How a small binder meets the Dhrs4 protein

What does the binder cover on its target? It lies across a surface made of three neighboring parts: helix stretches with a mix of greasy and charged side chains, a group of strands with exposed backbone, and the loops that join them. The target is the Dhrs4 protein from Bilateria, a member of the short-chain dehydrogenase/reductase family, and the sequence shown may be one domain of it. The binder is a minibinder of 64 residues.

Are these results measured? No: the structures and the binding effects alike are computed by a model, and whether any design really binds is unknown.

Target sequence: MQRAGLLLGSWTQAWKSVRMASSGVTRRNPLSNKVALVTASTDGIGFAIARRLAEDGAHVVVSSRKQENVDRAVATLQGEGLSVTGIVCHVGKPEDRERLVTTAVKLHQGIDILVSNAAVNPFFGNILDTTEEVWDKVLSINVKATAMLIKAVVPEMEKRGGGSVVIVSSIGAFTPFPVRS
Starting binder sequence: SPLRIIAIKRLPDRNGYVVTIVDVPDEDSPIIEVERFRFRNGELVDYEAYDAPRDNLFEVLFFN

Computed backbone of the complex, before any changes:
């Protein structure tokens, strides 16, 4: 299984181009009245996802560890006329995760979409070459934080009739259903 | 630089889920590889696998 870090430029371009070719032609604001929570979303692929969700009509909550980055991301997207709010959150901290979810629910009356963007994107090529330290980081930050966020958000989604969880990963181990027969 | 994105969507009737797995082979690939699993009442009721234009990525993840 090949793995590489995020390809920020290419991903940013791909997300931008899709809005003009397929979605915008057939209907406006296909995510109107939806609330999306996107983690690690003040730069890179998380920011591109947050922008596109907001362009499609969603109310988007962006988050990252540093207030300065959150403020800049919010100002940028609001300057584009988009509905965006920001919350500082270190996804590795339980109290930050709880506050993120409860604040988003309080501001927008629920959550429909969770995009869990990995906080750490270690190189992962051949699994035999991956060190114990790298695996410890992946398991403790990316997997645990994502699992706990899903556990906190799913009840709120169920109150609104369901929802969507999107997990961005360069690690195939996050496949929820094995594809081997 | 391959990337895998996993989208899980609860169906509106609350009795099922769709799991979509998208593999992006590299940053310049014009194609994304999609697998979609539809479950109802704990049973797999539909499976499809196909290639799609990279421009369809967002729609594949959020609207289907």
């Amino acid at each position: 299984m090949q793995r590489a870090g995020l390809l920020l430029g290419s991903w940013t371009q791909a997300w931008k181009s899709v809005r003009m070719a397929s979605s915008g032609v057939t209907r406006r604001n296909p995510l109107s009245n939806k609330v999306a929570l996107v983690t690690a979303s003040t730069d890179g692929i998380g920011f591109a996802i947050a922008r596109r969700l907001a362009e499609d009509g969603a109310h988007v909550v962006v988050s990252s560890r540093k207030q300065e980055n959150v403020d800049r991301a919010v100002a940028t997207l609001q300057g584009e006329g988009l509905s965006v709010t920001g919350i500082v959150c270190h996804v590795g901290k339980p109290e930050d995760r709880e506050r993120l979810v409860t604040t988003a629910v309080k501001l927008h009356q629920g959550i429909d979409i969770l995009v869990s963007n990995a906080a750490v994107n270690p190189f992962f090529g051949n699994i035999l070459d991956t060190t114990e330290e790298v695996w410890d980081k992946v398991l403790s930050i990316n997997v645990k934080a994502t699992a706990m966020l899903i556990k906190a958000v799913v009840p709120e989604m169920e109150k609104r009739g369901g929802g969507s969880v999107v997990i961005v990963s360069s690690i195939g181990a996050f496949t929820p259903f094995p594809v081997r027969s | 630089s391959p990337l895998r994105i996993i989208a899980i969507k609860r169906l509106p009737d609350r009795n099922g889920y769709v799991v979509t797995i998208v593999d992006v082979p590299d940053e310049d690939s014009p194609i994304i590889e999609v697998e979609r699993f539809r479950f109802r009442n704990g049973e797999l009721v539909d499976y499809e696998a196909y290639d799609a234009p990279r421009d369809n990525l967002f729609e594949v993840l959020f609207f289907n």

How does the starting binder hold on? Its first strand runs along the target's strand, with backbone hydrogen bonds from binder Arg4, Ile6, Ile8 and Arg10 to target Ser169, Ile167, Val165 and Gly163. Binder Arg10 and Arg14 both form salt bridges with target Glu158. From the binder's helix, Arg54 hydrogen-bonds to target Ser10, Leu57 meets Trp11, Phe58 rests on Trp15, Arg52 and Leu53, and Phe62 fills a greasy pocket of Leu53, Ile113, Val115 and Val166. Next to the helix, Phe63 contacts target Pro30 and Leu31. This design is the first running best.

1. What consequence does R54W have for the binding of the binder to the target? Essentially none; predicted binding is about unchanged, and the running best stays as it is. Arg54, on the binder's helix, gives up its hydrogen bond to target Ser10, and Trp54 only grazes target Arg3 in a somewhat shifted pose. The lost polar contact probably contributes little, since removing it costs nothing visible.

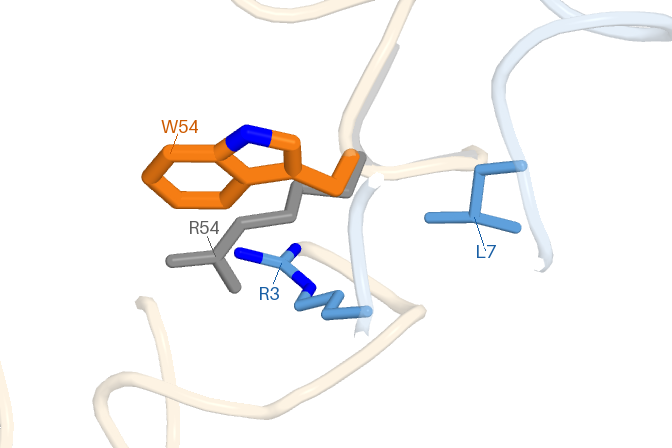
R54W with the old binder laid onto the new pose, near target Arg3 and Leu7; the old side chain is gray, the new one orange and the target's residues blue. Each close-up shows one of several predicted models, with close polar atoms joined by dashes; the text follows the consensus of the predictions, so the two can differ.

2. I'm planning to introduce R4F/I6L/F62T. What happens to binding? It decreases by a large margin in the prediction, so the running best is kept. Arg4 and Ile6 sit on the binder's first strand and pair through their backbones with target Ser169 and Ile167, while Phe62 occupies the greasy pocket. The model gives no reliable placement for the variant, so its new contacts can't be read. Small, polar Thr62 probably suits that pocket poorly, but the three replacements aren't separated.

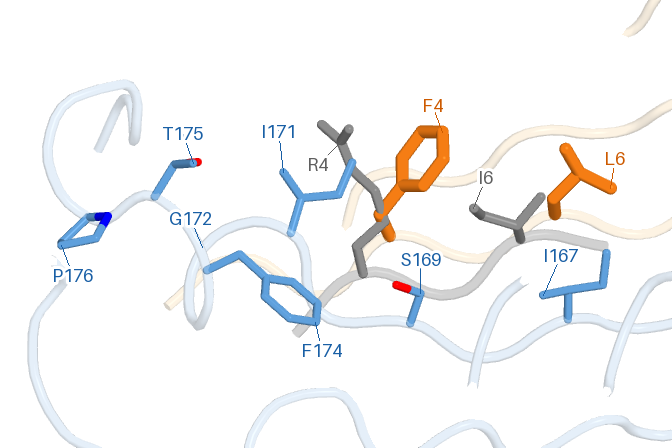
R4F and I6L near target Ile167, Ser169, Ile171, Gly172, Phe174, Thr175 and Pro176.

3. Following L3K/R54N/F58Q, how does the binder compare with the running best in its binding to the target? It is predicted to bind worse, and none of the three replacements is carried forward. Before the change, Leu3 touches target Ser170, Arg54 hydrogen-bonds to Ser10, and Phe58 lies against Trp15, Arg52 and Leu53. The variant's pose is too uncertain to show what replaces these contacts. Losing the aromatic ring at 58 may be part of the cost, though the shared result can't prove it.

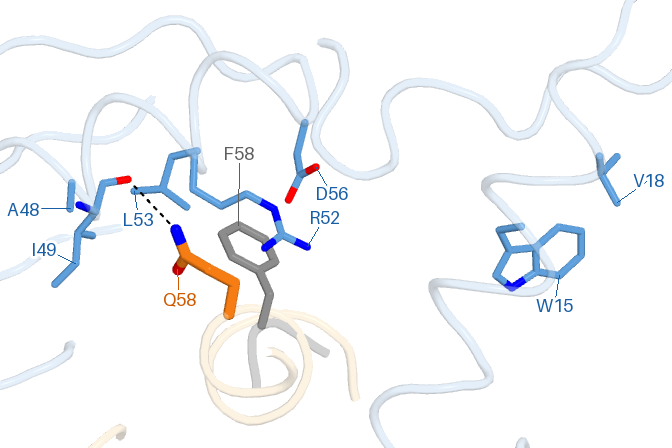
F58Q near target Trp15, Val18, Ala48, Ile49, Arg52, Leu53 and Asp56.

4. Is the I8L/R14Y/E27I variant a stronger binder than the running best? No, it is predicted to be far weaker, and the running best stands. Ile8 is a strand residue whose backbone pairs with target Val165. Arg14, in a loop, uses its side chain to form a salt bridge with Glu158 and a hydrogen bond to that residue's backbone. Glu27 has no steady contact with the target. Tyr14 can't replace the positive charge facing Glu158, which may matter here, but the modelled pose is unreliable and the blame can't be divided.

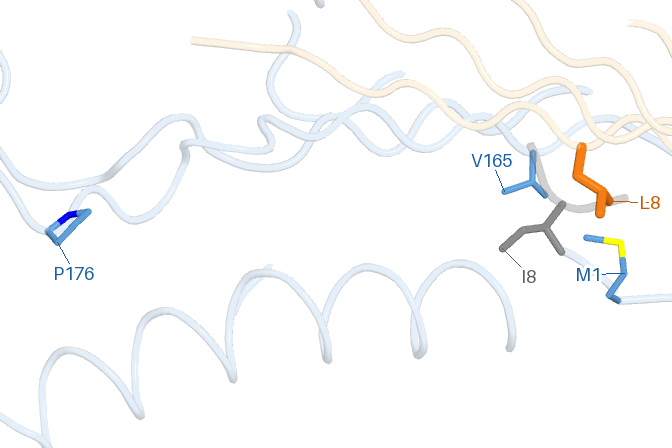
I8L near target Met1, Val165 and Pro176.

5. Assume I21E/F58Q/F63Y were introduced. Is binding to the target predicted to drop? Yes, it is predicted to drop, and the running best doesn't change. Ile21, on the binder's second strand, makes no steady contact with the target, whereas Phe58 covers Trp15, Arg52 and Leu53, and Phe63 covers Pro30 and Leu31. No trustworthy pose emerges for the variant. Swapping a ring for polar Gln58 is a plausible source of loss, but the other two replacements could contribute as well.

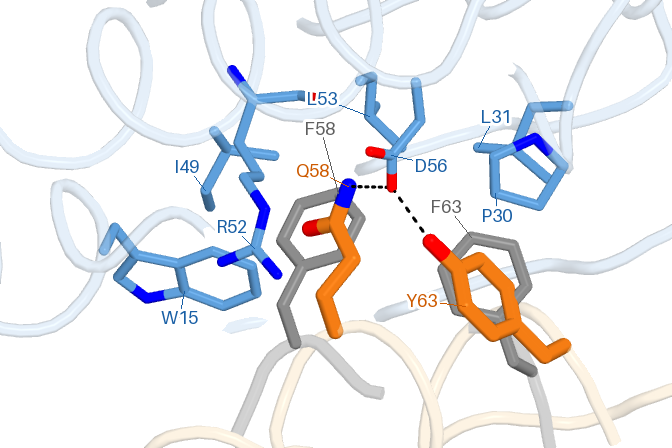
F58Q and F63Y near target Trp15, Pro30, Leu31, Ile49, Arg52, Leu53 and Asp56.

6. What's K9E/R54W/F58Y likely to do to binding? Likely enhance it: the variant is predicted to be better and becomes the running best. Tyr58 keeps its contact with target Arg52 and Leu53, reaches Asp56, and adds hydrogen bonds to Asp56 and to the backbone of Arg52. Residue 9 brushes target Gly163 and Ser164 both before and after, and Trp54 finds no steady partner in this shifted pose. Binder Glu59 also gains a salt bridge with Arg52, and Phe62 gains contact with Ile49. An aromatic ring that also carries a polar group seems to suit this mixed patch, although K9E is never tested alone.

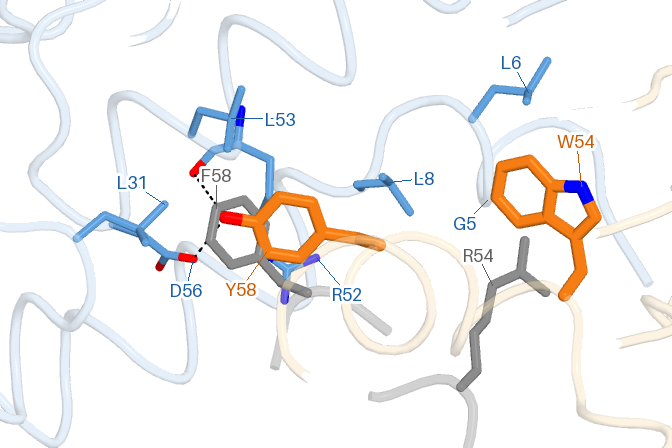
R54W and F58Y near target Gly5, Leu6, Leu8, Leu31, Arg52, Leu53 and Asp56.

7. What consequence does P30A, in a binder loop, have for the binding of the binder to the target? None to speak of; predicted binding is about unchanged, and Pro30 stays in the running best. Neither the old proline nor the new alanine makes a steady contact with the target, though the pose shifts a little. A residue that faces no partner would be expected to matter little.

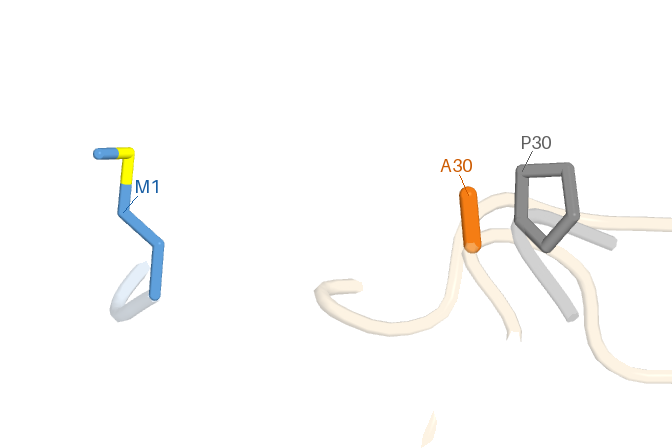
P30A near target Met1.

8. I'm planning to introduce R10I/D55E. What happens to binding? It increases in the prediction, and both replacements enter the new running best. Arg10, on the first strand, gives up its salt bridge with target Glu158, while Ile10 touches Val154, keeps its contact with Gly162 and retains the backbone hydrogen bond to Gly163. On the helix, Asp55 has no steady contact, but Glu55 reaches target Ala21. Tyr58 loses its hydrogen bond to the backbone of Arg52. Greasy Ile10 beside Val154 may repay the lost charge pair, but the two replacements share the credit.

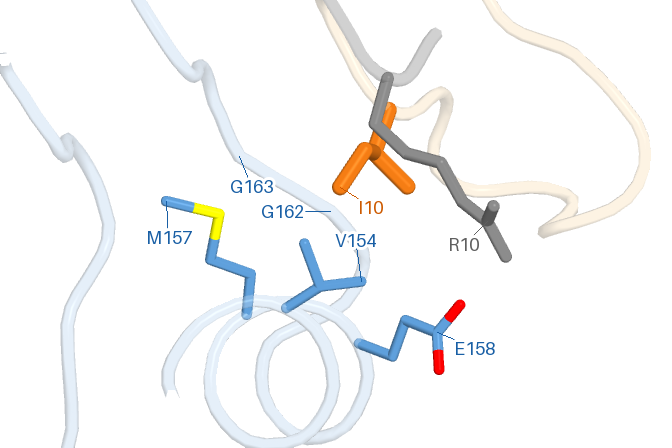
R10I near target Val154, Met157, Glu158, Gly162 and Gly163.

9. Following Y58G, how does the binder compare with the running best in its binding to the target? It is predicted to bind far worse, so Tyr58 stays. Tyr58 covers target Trp15, Arg52, Leu53 and Asp56 and hydrogen-bonds to Asp56; Gly58 leaves only a faint touch on Val18. Binder Arg14 also loses its contact with Glu158, and Phe62 its contact with Val115. As this is a single replacement, the loss belongs to position 58, most likely because glycine has no side chain to fill the space.

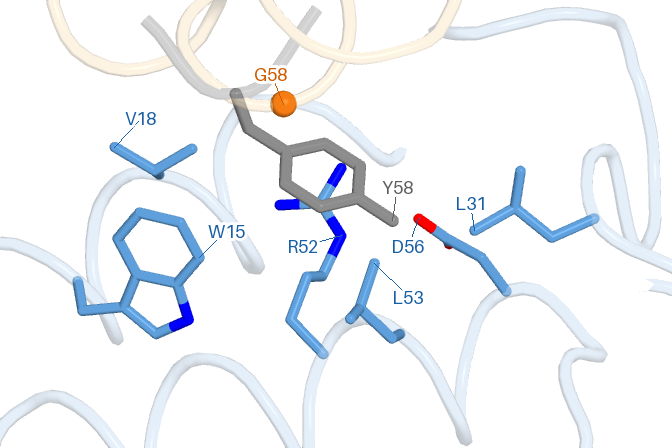
Y58G near target Trp15, Val18, Leu31, Arg52, Leu53 and Asp56.

10. Is the A7R/I10R/Y58F variant a stronger binder than the running best? No, it is predicted to be weaker, and nothing is carried forward. On the first strand, Arg7 gains a hydrogen bond to target Ser164 and touches Val166, where Ala7 has only light contact. Arg10 recovers the salt bridge with Glu158 but gives up Val154 and Gly162. Phe58 keeps Trp15, Arg52 and Leu53 yet loses the hydrogen bond to Asp56. That missing polar partner for Asp56 may count against it, as may the change at 10; the trial doesn't tell them apart.

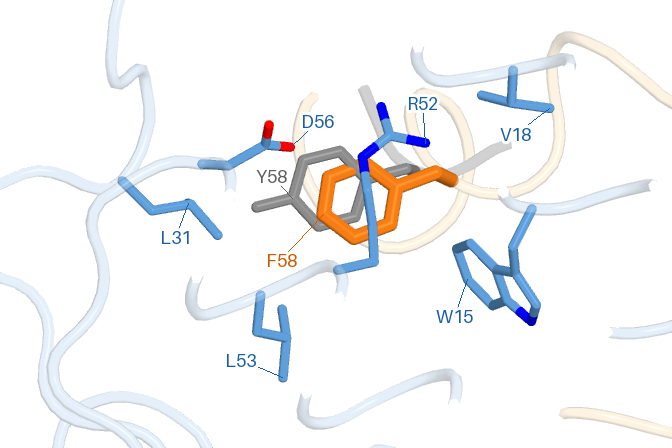
Y58F near target Trp15, Val18, Leu31, Arg52, Leu53 and Asp56.

11. Assume W54V/Y58Q were introduced. Is binding to the target predicted to drop? Yes, it is predicted to drop, and the running best remains. Trp54 rests on target Ala14 and Val18, whereas smaller Val54 only skims Ser10 and Ala14. Gln58 holds Trp15 and hydrogen-bonds to Arg52 and Asp56, but no longer covers Leu53. Binder Pro12 gains Gly161, while Phe62 loses Val115. Hydrogen bonds alone seem not to make up for the lost aromatic surface, though which position costs more is unclear.

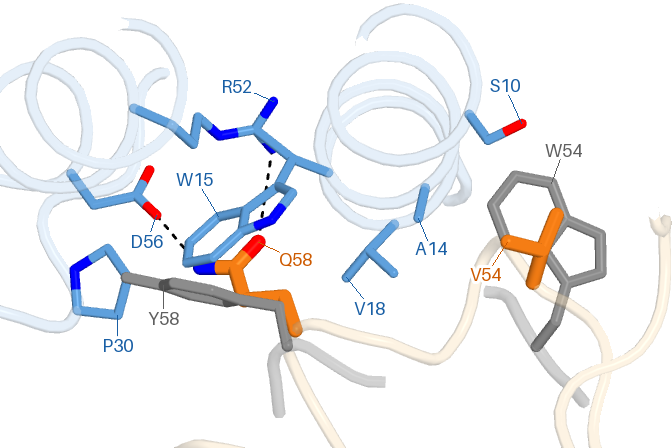
W54V and Y58Q near target Ser10, Ala14, Trp15, Val18, Pro30, Arg52 and Asp56.

12. What's R14N/W54T likely to do to binding? Likely nothing much: the variant is predicted to be about level, so the running best is kept. Asn14 has only a light touch on target Glu158, where Arg14 has a firmer contact. Thr54 merely grazes Ser10, where Trp54 covers Ala14 and Val18. The contacts shrink at both positions without a matching loss, which they don't explain.

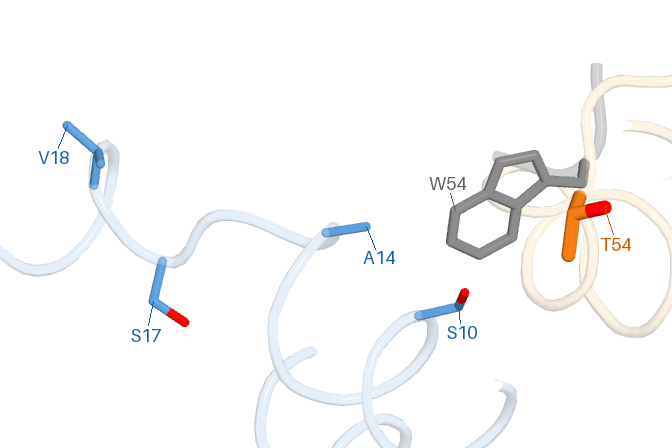
W54T near target Ser10, Ala14, Ser17 and Val18.

13. What consequence does A7R have for the binding of the binder to the target? Binding is predicted to become stronger, and Arg7 joins the new running best. Ala7, on the first strand, has only light contact with target Val165 and Val166. Arg7 hydrogen-bonds to Ser164 and lies against Val166, while binder Ile10 gains contact with Gly163. The longer, polar side chain probably helps by reaching a serine that alanine can't engage, and here the replacement stands alone.

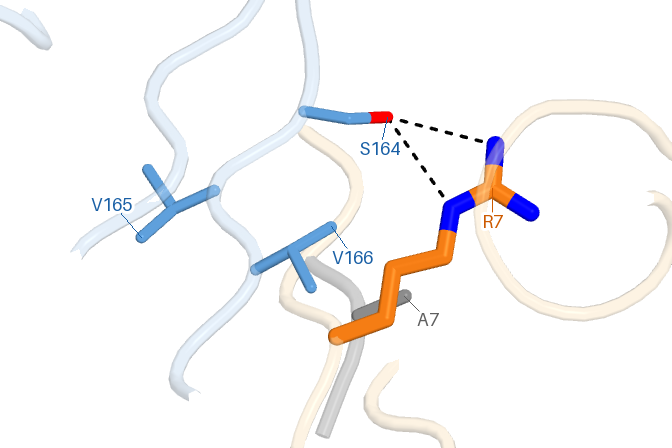
A7R near target Ser164, Val165 and Val166.

14. I'm planning to introduce P2R, near the start of the binder. What happens to binding? It stays put, more or less, in the prediction, and Pro2 is retained. Pro2 lightly touches target Ser170, Ile171 and Gly172; Arg2 lightly touches Trp11 and Ser170. Tyr58 loses its contact with Trp15. One weak set of contacts replaces another, which may be why little changes.

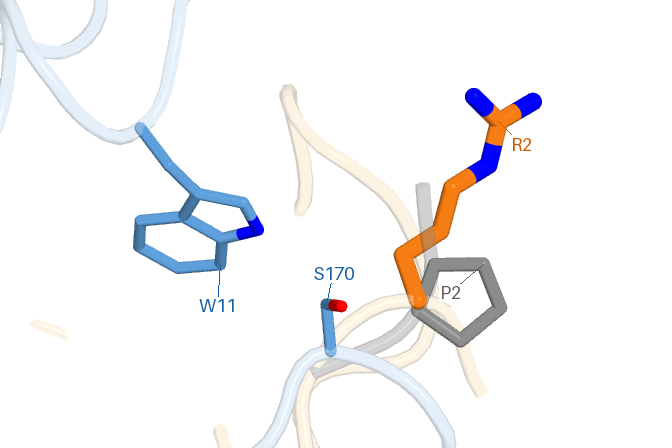
P2R with the old binder laid onto the new pose, near target Trp11 and Ser170.

15. Following L3N/P30A, how does the binder compare with the running best in its binding to the target? It is predicted to bind comparably, and neither replacement is kept. Leu3, in the loop before the first strand, rests on target Trp11, while Asn3 has no steady contact. Binder residue 30 has none in either form. The greasy contact with Trp11 is probably worth little here.

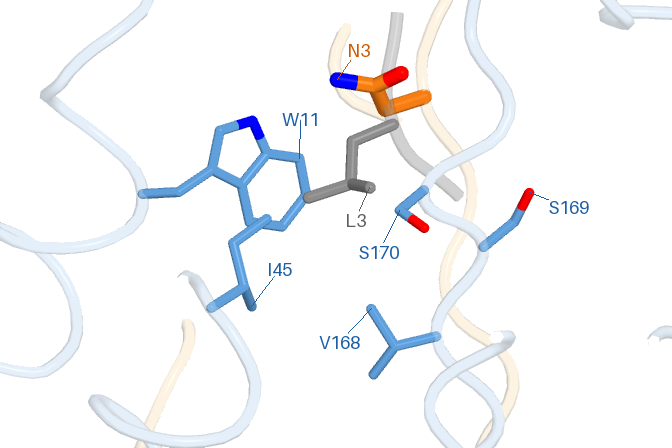
L3N near target Trp11, Ile45, Val168, Ser169 and Ser170.

16. Is the L3N/R4V/E35R variant a stronger binder than the running best? Yes, it is predicted to be stronger, and all three replacements are carried forward. In a shifted pose, Asn3 leaves target Trp11 and settles on Thr12. Val4 loses the backbone hydrogen bond to Ser169 and only brushes Ile167, Val168 and Ser169. Residue 35 makes no steady contact before or after. Elsewhere, binder Ile5 gains Trp15, Val24 gains Ala14, and Glu27 gains a backbone hydrogen bond with Gln13, while Trp54 loses Trp11 and Tyr58 loses Trp15. The new contacts along the target's first helix may outweigh the losses, but no single replacement can claim the gain.

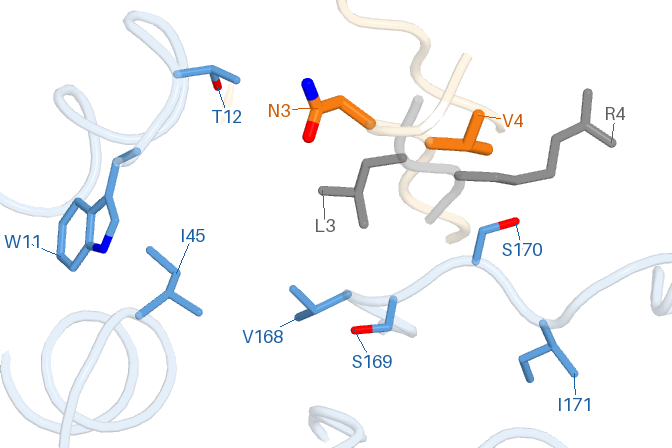
L3N and R4V near target Trp11, Thr12, Ile45, Val168, Ser169, Ser170 and Ile171.

17. Assume N3Q/I32K/E55P were introduced. Is binding to the target predicted to drop? Yes, it is predicted to drop, and the running best is unchanged. Gln3 gives up target Thr12 for a light touch on Ser169 and Ser170, Lys32 loses a faint contact with Ala14, and Pro55 exchanges a slight touch on Ser17 for one on Val18. The pose shifts, and the contacts of Ile5 with Trp15, Val24 with Ala14 and Glu27 with Gln13 all disappear. Proline tends to disturb a helix, so Pro55 may be involved, but the trial doesn't isolate it.

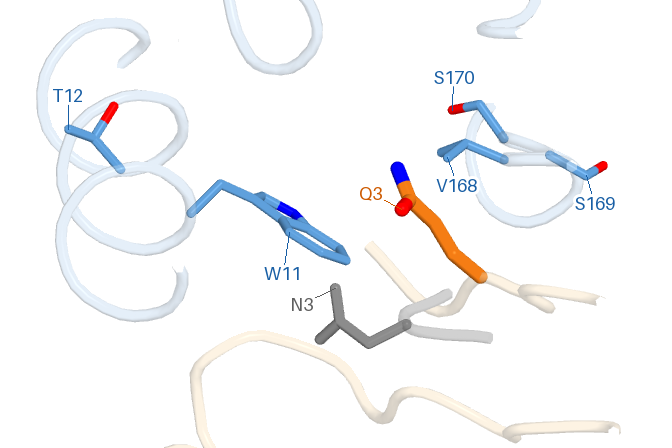
N3Q near target Trp11, Thr12, Val168, Ser169 and Ser170.

Which design comes out best overall? It is the one carrying L3N/R4V/A7R/K9E/R10I/E35R/R54W/D55E/F58Y relative to the start. It is predicted to bind far better than the starting design, with a confident modelled interface.

Final binder sequence: SPNVIIRIEILPDRNGYVVTIVDVPDEDSPIIEVRRFRFRNGELVDYEAYDAPWENLYEVLFFN

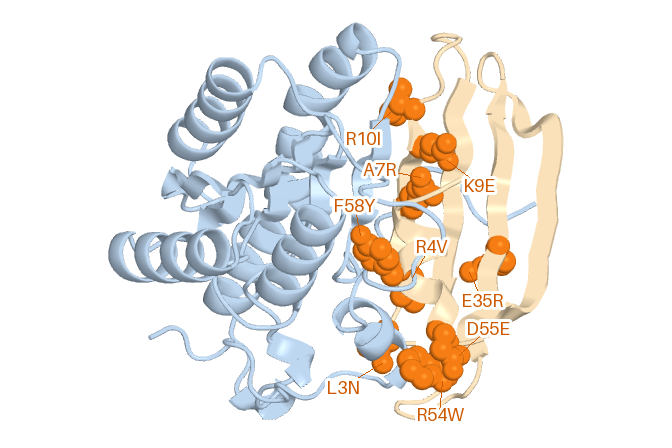
The whole final complex, with the target pale blue, the binder pale orange, and the side chains that differ from the start shown as orange spheres.

What does this target want from a binder? The predictions favor, above all, a large aromatic side chain at binder position 58, against target Arg52 and Leu53. Tyrosine looks best because it also hydrogen-bonds to Asp56; glycine is clearly poor, and every variant with glutamine there does worse, though always alongside other replacements.

What belongs on the first strand? The final design keeps backbone pairing from Ile6, Ile8 and Ile10 to target Ile167, Val165 and Gly163. Arginine at 7, reaching Ser164, is the clearest gain there. Isoleucine at 10, beside Val154, appears to serve better than a salt bridge with Glu158, though this rests on combined replacements.

What about the rest? Phe62 in its greasy pocket and Phe63 against target Pro30 and Leu31 are worth keeping, although their replacements are tested only in company. Asn3 goes with a better result in one combination and no change in another, so its value depends on what surrounds it. Positions 2, 30 and 54 look tolerant, as tryptophan at 54 makes good contacts but brings no clear gain by itself. It seems wise to avoid stripping the ring from 58, putting small polar residues in the greasy pocket, or placing proline in the helix; the last two are cautions, not isolated findings.